Design review of a nanobody against Clostridium ribose 5-phosphate isomerase

The starting design is a 119-residue nanobody that sits against a mostly helical surface of ribose 5-phosphate isomerase from Clostridium, using its three CDR loops and part of its framework. All structures and binding effects described here come from computation rather than measurement.

The target sequence, which may be one domain of the enzyme: MYNSNKYENIISAICKVKGITKEELYKILKDKDCKYLMFLLLNKNKCLNIDFINRDFSINSKRIVNNNIRKAQEKLLINKEFREIYFGLQDELDKRCDI

The starting nanobody: EVQLVESGGGLVQPGGSLRLSCAASGRTSSIAIMGWFRQAPGQEREFVALIFWSDGSTDYSDSAKGRFTISRDNAKNTVYLQMNSLKPEDTGVYFCAAVRRGRHSKLYWGQGTQVTVSS

Folding the sequences together gives this model.
Amino acid sequence: MYNSNKYENIISAICKVKGITKEELYKILKDKDCKYLMFLLLNKNKCLNIDFINRDFSINSKRIVNNNIRKAQEKLLINKEFREIYFGLQDELDKRCDI
Amino acid sequence: EVQLVESGGGLVQPGGSLRLSCAASGRTSSIAIMGWFRQAPGQEREFVALIFWSDGSTDYSDSAKGRFTISRDNAKNTVYLQMNSLKPEDTGVYFCAAVRRGRHSKLYWGQGTQVTVSS
Repeated sequence: MYNSNKYENIISAICKVKGITKEELYKILKDKDCKYLMFLLLNKNKCLNIDFINRDFSINSKRIVNNNIRKAQEKLLINKEFREIYFGLQDELDKRCDI
Repeated sequence: EVQLVESGGGLVQPGGSLRLSCAASGRTSSIAIMGWFRQAPGQEREFVALIFWSDGSTDYSDSAKGRFTISRDNAKNTVYLQMNSLKPEDTGVYFCAAVRRGRHSKLYWGQGTQVTVSS
């Protein structure tokens, strides 16, 4: 269950930075930046679990997940504002000393 | 400013190997990510690999996984791309890219190095 706690911490951190609830995140997943941040953080922190992604976002295709990660990685390289948000979130996650 | 200089490109037969290098100079202290893109004639530039400078973690495109390895030398501010089992579809200009962390996070590109895989 350690991966489950880290997964939920990442979701919570995104919600905090975006100023939205978890329910709002699930509803607005079509916002590409939120989706990309989620996949990048989950992948970097080794808690990208298809069962959790399917449970929370109704995405059950590894191919779709991998395509989103690739596009998010390209955006991380190209887009300044997106990068700054990502690094801020990763810094916050690093401070938490996940249990 | 950051300047990026690639080297190591060339002509190689299918199945061969090449090792690309990219040396960063200038204001390098805040480099956060380095990586490689490539561009075939008539195609858009596509992602190949990246490495996070803080912890050395890496990611690859689907076409690069299992054949290419990105690595780094922190002391030289240099990133490498080891390319094995090269195929004709790997032909293109390979560009080094770097991103600085901080207030003026900017993407920097090298000039590119040509890789040609042909019999």

Numbering is sequential along each chain and follows no antibody scheme. The binder's Ile33, Phe37, Phe47, Leu50, Val99 and Leu107 gather around target Leu77, while its Ala32, Ile33 and Arg101 meet target Phe87. Salt bridges join binder Asp55, Asp62 and Arg101 to target Lys44, Arg70 and Asp91, respectively. In each step, the substituted residues are the binder's and the partners they touch are the target's. Each variant is made from, and compared with, the current lead, meaning the best design so far.

Step 1 is I33L/L50P/S105G. Ile33 touches target Leu76, Leu77 and Phe87, Leu50 lies against Gln73 and Leu77, and Ser105 hydrogen-bonds to Arg83. Predicted binding is about the same, so the starting design remains the current lead. Leu33 loses Phe87, Pro50 keeps only Gln73, and Gly105 bonds to Arg83 through its backbone. The lost contacts may be dispensable, or the effects may cancel.

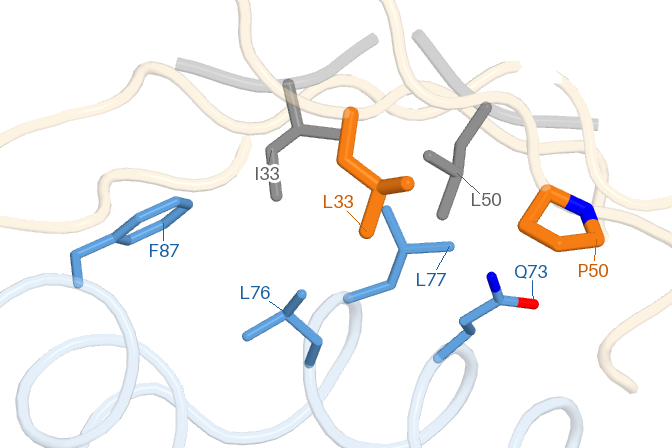
I33L and L50P beside target Gln73, Leu76, Leu77 and Phe87, with old side chains in gray, new ones in orange and target residues in blue. Dashes in these pictures mark polar contacts in a single prediction; some don't hold up in repeat predictions, and the text doesn't count them.

Step 2, L50P/G102S, changes the leucine resting on target Gln73 and Leu77 and a glycine that grazes Glu84. The variant is expected to be a stronger binder and becomes the current lead. Pro50 retains Gln73 and Ser102 brushes Phe87. Binder Ser105 now leans on target Arg83, while binder Asp59 eases away from target Gln73. These contacts do not clearly explain the gain, though both substitutions restrict backbone freedom and might steady the loops.

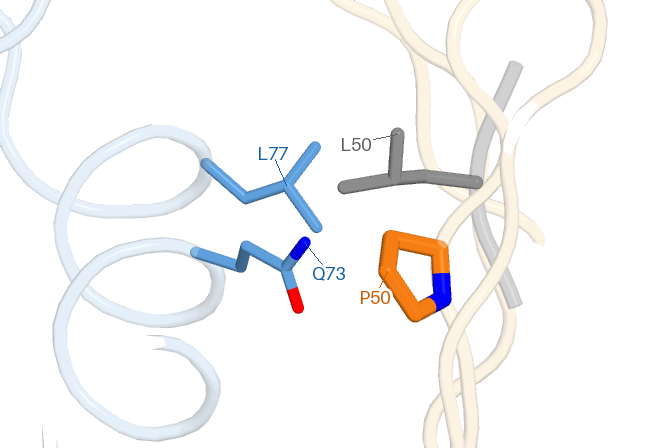
L50P with target Gln73 and Leu77.

Step 3 is I33E/R101Y/S105A. Ile33 covers target Leu76, Leu77 and Phe87, Arg101 meets Phe87 and pairs with Asp91 and Asp94, and Ser105 holds Arg83. Predicted binding is weaker, and the substitutions are dropped. The variant cannot be placed reliably, so its contacts are unknown. Putting a carboxylate on a hydrophobic patch and removing the aspartates' positive partner are both plausible costs.

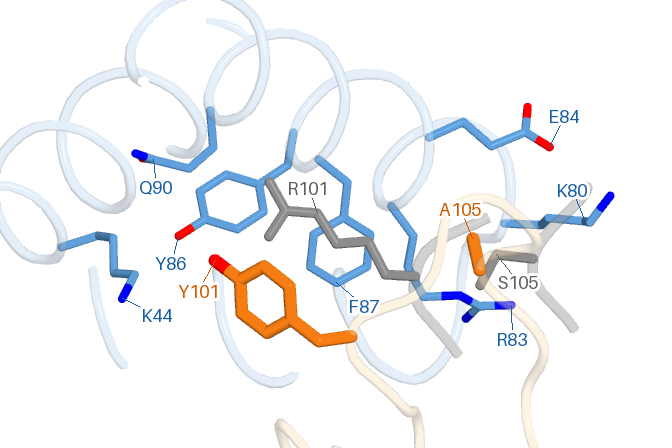
S105A and R101Y near target Arg83, Glu84, Phe87 and Gln90.

Step 4 applies S105G/K106D/L107A to CDR3, where Ser105 contacts target Arg83, Lys106 just reaches it, and Leu107 rests on Leu77. Predicted binding is stronger, and all three are carried forward. Gly105 keeps the backbone hydrogen bond to Arg83, while Asp106 and Ala107 make only light contact. Elsewhere, binder Phe52 meets target Lys44, binder Asp59 pairs with target Arg70, and binder His104 gains a backbone hydrogen bond to target Lys80. Smaller side chains and less positive charge may help the loop settle beside the target's basic Lys80 and Arg83.

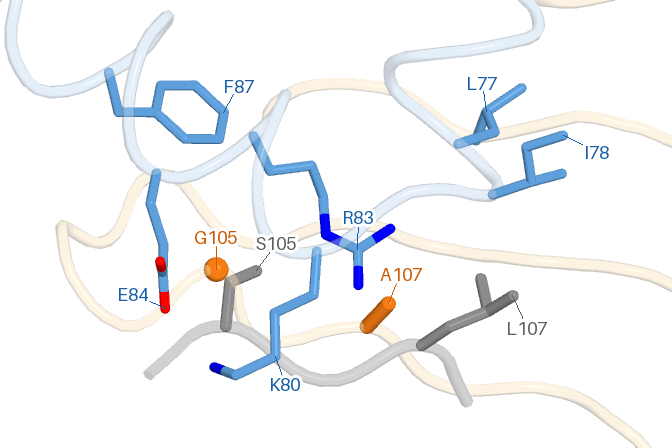
S105G and L107A with target Leu77, Ile78, Lys80 and Arg83.

In step 5, R101H/S102D/D106N, the outgoing Arg101 lies along target Phe87 and Gln90 and forms salt bridges with Asp91 and Asp94. Ser102 skims Phe87, and Asp106 skims Arg83. This is expected to be a weaker binder and is set aside. His101 keeps the packing but replaces the salt bridges with a hydrogen bond to Asp91. A more negative loop tip probably suits this acidic part of the target less well.

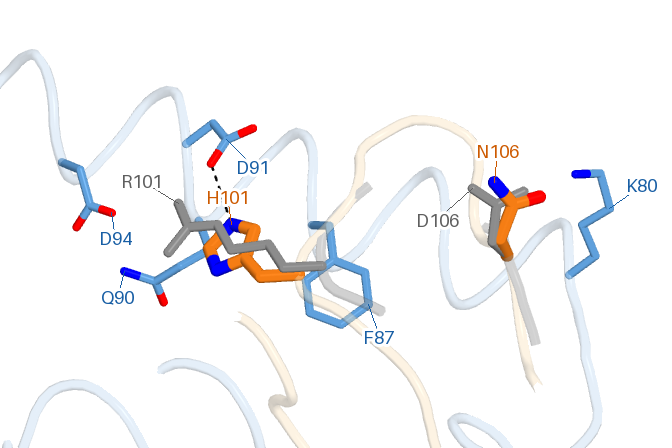
R101H and D106N with target Lys80, Phe87, Asp91 and Asp94.

Step 6 is I33L/A97G. Ile33 now touches target Leu76 and Leu77, and Ala97 has marginal contact with Leu77. The current lead stays, as predicted binding is weaker. Leu33 adds Gln73 and Gly97 remains marginal, but binder Phe52 loses target Lys44 and Leu76. Glycine may loosen the base of CDR3, or leucine may displace Phe52; the two cannot be separated here.

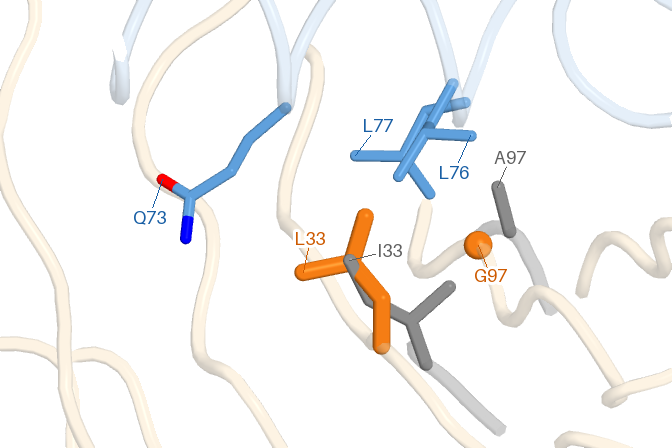
I33L and A97G beside target Gln73, Leu76 and Leu77.

Step 7, G35A/R101L, replaces a glycine at the edge of target Leu77 and the arginine spanning Phe87, Gln90, Asp91 and Asp94. Predicted binding is weaker, and neither is kept. Ala35 makes fuller contact with Leu77, but Leu101 retains only Phe87. Binder Pro50 also loses target Gln73, and binder Asp59 its salt bridge to target Arg70. The added hydrophobic contact apparently cannot repay the lost charge pairing.

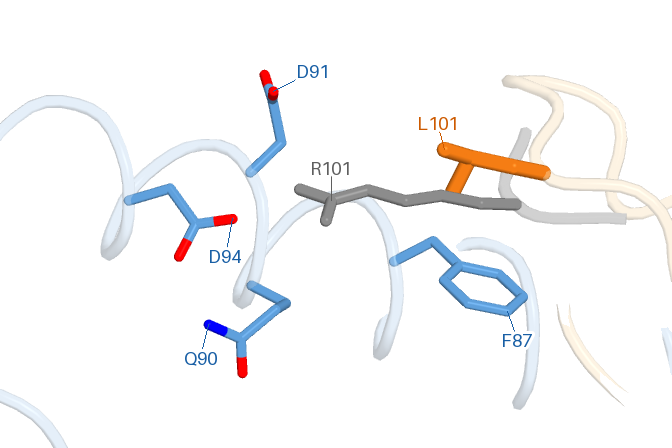
R101L with target Phe87, Gln90, Asp91 and Asp94.

Step 8 is P50L/F52Q/G105A. Pro50 touches target Gln73, Phe52 lies against Lys44, Gln73 and Leu76, and Gly105 has its backbone bond to Arg83. The result is expected to be a far weaker binder and is discarded. Leu50 keeps Gln73, Gln52 only grazes Lys44 and Gln73, and Ala105 presses against Arg83, Glu84 and Phe87. Binder Asp106 gains a salt bridge to target Lys80, while binder Asp59 loses its own to target Arg70. Lost aromatic packing, the reversal of the proline and crowding at position 105 could all contribute.

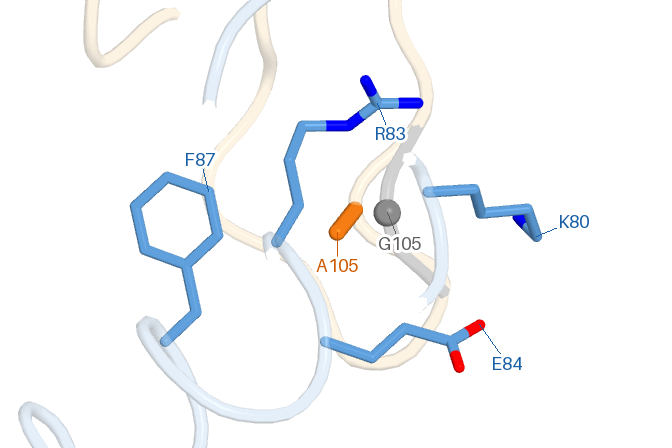
G105A among target Lys80, Arg83, Glu84 and Phe87.

Step 9 makes D59G/R101Q/G105A. Asp59 pairs with target Arg70, Arg101 reaches past Phe87 and Gln90 to Asp91 and Asp94, and Gly105 bonds to Arg83. Predicted binding comes out weaker, leaving the current lead in place. Gly59 merely brushes Gln73, Gln101 keeps only Phe87, and Ala105 again meets Arg83, Glu84 and Phe87. Removing salt bridges at both ends of the interface is a likely cause.

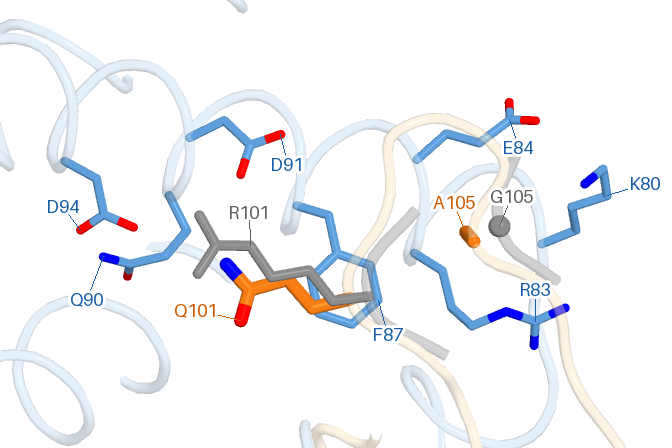
G105A and R101Q with target Arg83, Glu84, Phe87, Asp91 and Asp94.

Step 10 is I33L/F52R/H104R. Ile33 sits on target Leu76 and Leu77, Phe52 on Lys44, Gln73 and Leu76, and His104 makes a backbone hydrogen bond to Lys80. Predicted binding is stronger, making this the current lead. Leu33 adds Gln73, Arg52 lightly touches Asn43 and Lys44, and Arg104 preserves the backbone bond. Binder Phe37 and Phe47 gain target Glu74 and Arg70, respectively. Binder Arg101 loses its salt bridges, but the neighboring Arg103 lies against target Gly88 and pairs with Asp91 and Glu92. The benefit may come from a shift in how the whole nanobody sits. Leu33 cannot take the credit alone, having also appeared in steps 1 and 6.

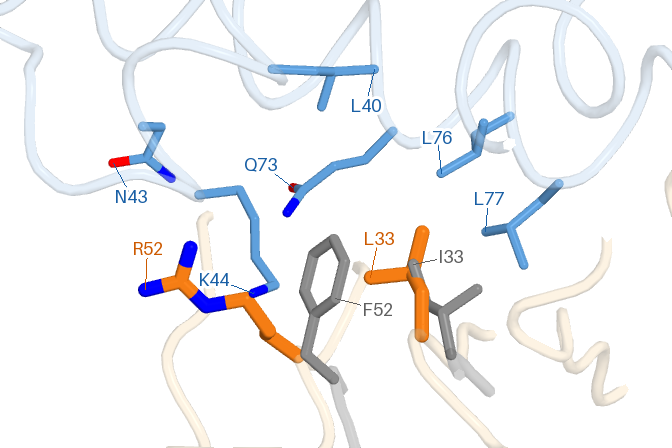
I33L and F52R with target Asn43, Lys44, Gln73, Leu76 and Leu77.

Step 11, L33I/D59E/G105S, alters the leucine on target Gln73, Leu76 and Leu77, the aspartate paired with Arg70, and the glycine bonded to Arg83. The variant is expected to be a weaker binder and is not kept. Ile33 has the same partners, Glu59 touches Asn66, Ile69 and Arg70 without a salt bridge, and Ser105 adds contact with Arg83 and Phe87. Binder Arg101 regains its salt bridges as binder Arg103 leaves target Gly88 and Asp91. Glutamate may be too long to pair with Arg70 as aspartate does, and serine may shift CDR3.

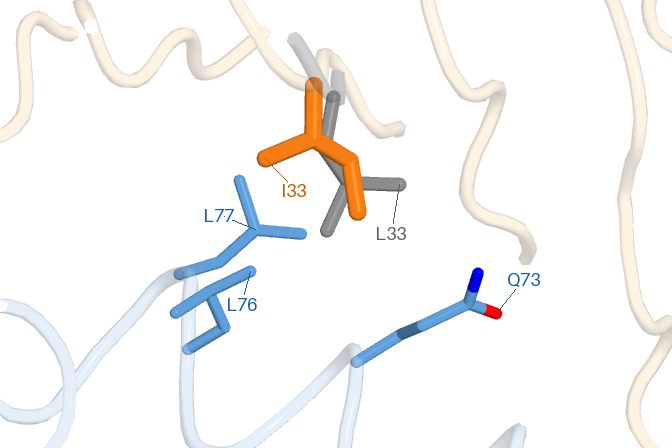
L33I against target Gln73, Leu76 and Leu77.

Step 12 is G35R/R101G. Gly35 only just reaches target Leu77, and Arg101 rests on Phe87. Predicted binding is far weaker, and the current lead stands. No dependable bound arrangement emerges. A long, charged side chain probably cannot fit beside Leu77, and glycine at 101 leaves no side chain to cover Phe87.

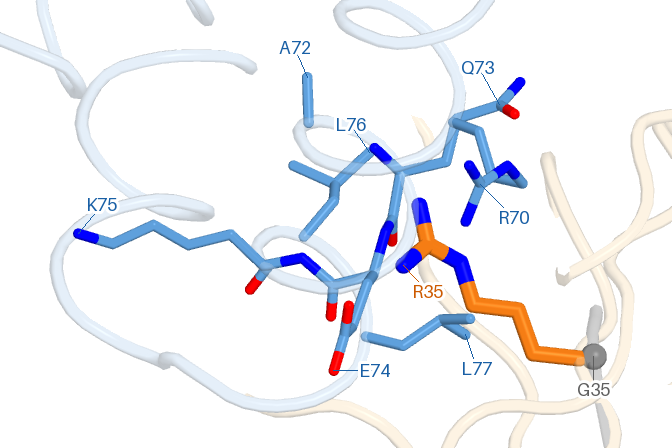
G35R, with the variant laid onto the earlier design's pose, near target Gln73, Glu74, Leu76 and Leu77.

Step 13 introduces L33N/A107I where Leu33 meets target Gln73, Leu76 and Leu77 and Ala107 now leans on Arg83. This is expected to be a far weaker binder and is dropped. Its position on the target is too uncertain to assign contacts. A polar amide facing the target's leucines is a likely liability, echoing Glu33 in step 3, although the branched Ile107 may also fit poorly.

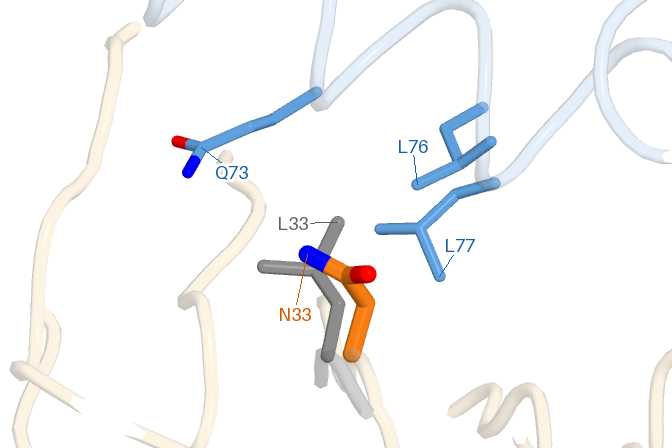
L33N with target Gln73, Leu76 and Leu77.

Step 14 is R100V/G105W. Arg100 grazes target Phe87, and Gly105 hydrogen-bonds to Arg83. Predicted binding is weaker, so neither goes forward. Val100 has no consistent partner, while Trp105 keeps the backbone bond and spreads over Arg83, Glu84 and Phe87. Binder Asp106 pairs with target Lys80, but binder Asp59 loses target Arg70 and binder Arg101 loses target Phe87. The large ring seems to gain local contact at the expense of the wider fit.

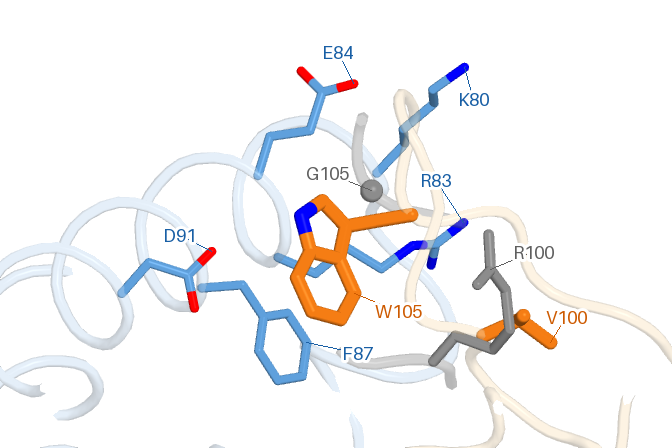
G105W and R100V with target Lys80, Arg83, Glu84 and Phe87.

Step 15, R52E/R103E, reverses two charges. Arg52 skims target Asn43 and Lys44, while Arg103 touches Gly88, pairs with Asp91 and Glu92, and lies near the like-charged Lys95. Predicted binding is essentially unchanged, and the current lead is retained. Glu52 hydrogen-bonds to Gln73, and Glu103 sits close to the negative Asp91. Binder Arg101 recovers target Gln90, Asp91 and Asp94, suggesting that one arginine can cover for the other at this acidic patch.

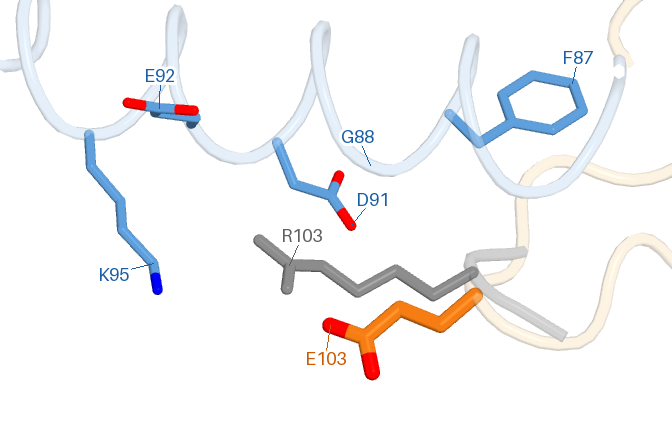
R103E near target Gly88, Asp91, Glu92 and Lys95.

Step 16 is A32I/S54E. Ala32 touches target Phe87, and Ser54 has no lasting contact. The variant is expected to be a stronger binder and takes over as the current lead. Ile32 sets a larger hydrophobic side chain against Phe87, and Glu54 forms a salt bridge with Lys44. Binder Arg101 again pairs with target Asp91 and Asp94, while binder Arg103 gives up target Gly88 and Glu92. Fuller cover of the aromatic ring and the new charge pair may both help.

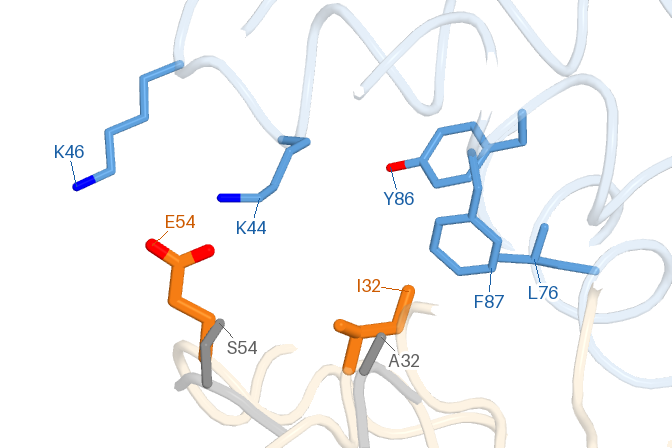
A32I and S54E with target Lys44, Lys46, Tyr86 and Phe87.

Step 17 is I32V/L33M/G105A. Ile32 lies on target Phe87, Leu33 on Gln73, Leu76 and Leu77, and Gly105 bonds to Arg83. Predicted binding is weaker, and the substitutions are not kept. Val32 and Met33 retain the same partners. Ala105 adds contact with Arg83, Glu84 and Phe87, while binder Ala107 loses target Arg83. The added methyl may nudge CDR3 out of place, though the smaller valine or more flexible methionine could also matter.

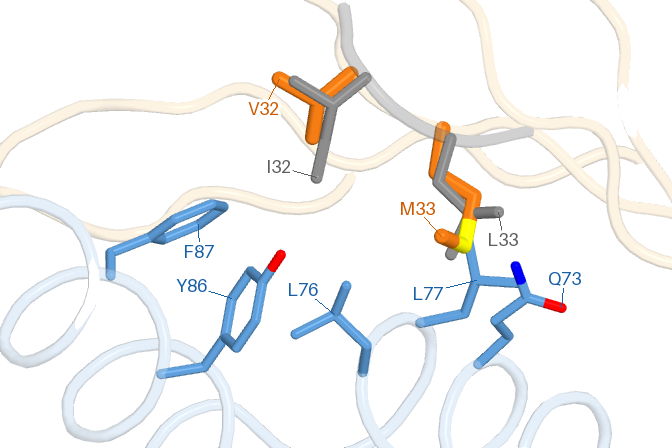
L33M and I32V with target Gln73, Leu76, Leu77 and Phe87.

The best design overall comes from step 16 and carries A32I/I33L/L50P/F52R/S54E/G102S/H104R/S105G/K106D/L107A. Its predicted binding is far stronger than that of the starting design, and its modelled interface is moderately confident.

Its sequence: EVQLVESGGGLVQPGGSLRLSCAASGRTSSIILMGWFRQAPGQEREFVAPIRWEDGSTDYSDSAKGRFTISRDNAKNTVYLQMNSLKPEDTGVYFCAAVRRSRRGDAYWGQGTQVTVSS

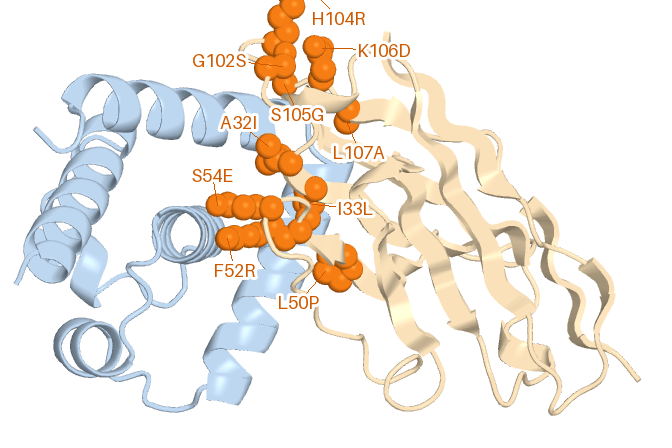
The whole final complex, with the target in pale blue, the binder in pale orange and side chains that differ from the start as orange spheres.

For this target, the predictions favor a hydrophobic center flanked by complementary charges, although substitutions always came in groups and each preference is an inference. The target's Leu76, Leu77 and Ile78 are covered by binder Leu33, Phe37, Phe47, Val99 and Trp109, of which only position 33 was varied. Target Phe87 is met by binder Ile32, Val99 and Arg101. At the edges, the favored binder offers Glu54 to target Lys44, Asp59 to target Arg70, and a CDR3 arginine to the acidic patch around target Asp91 and Asp94. It keeps a compact Pro50 against target Gln73 and small residues at 105 and 107, with backbone hydrogen bonds from positions 104 and 105 to target Lys80 and Arg83. Binder positions 52 and 103 appear more tolerant.

The predictions disfavor a polar or charged residue at binder position 33, a bulky charge at 35, and replacement of Asp59 or Arg101. They also disfavor any of the larger residues tried in place of Gly105: each adds local contacts, yet every such variant is expected to be a weaker binder.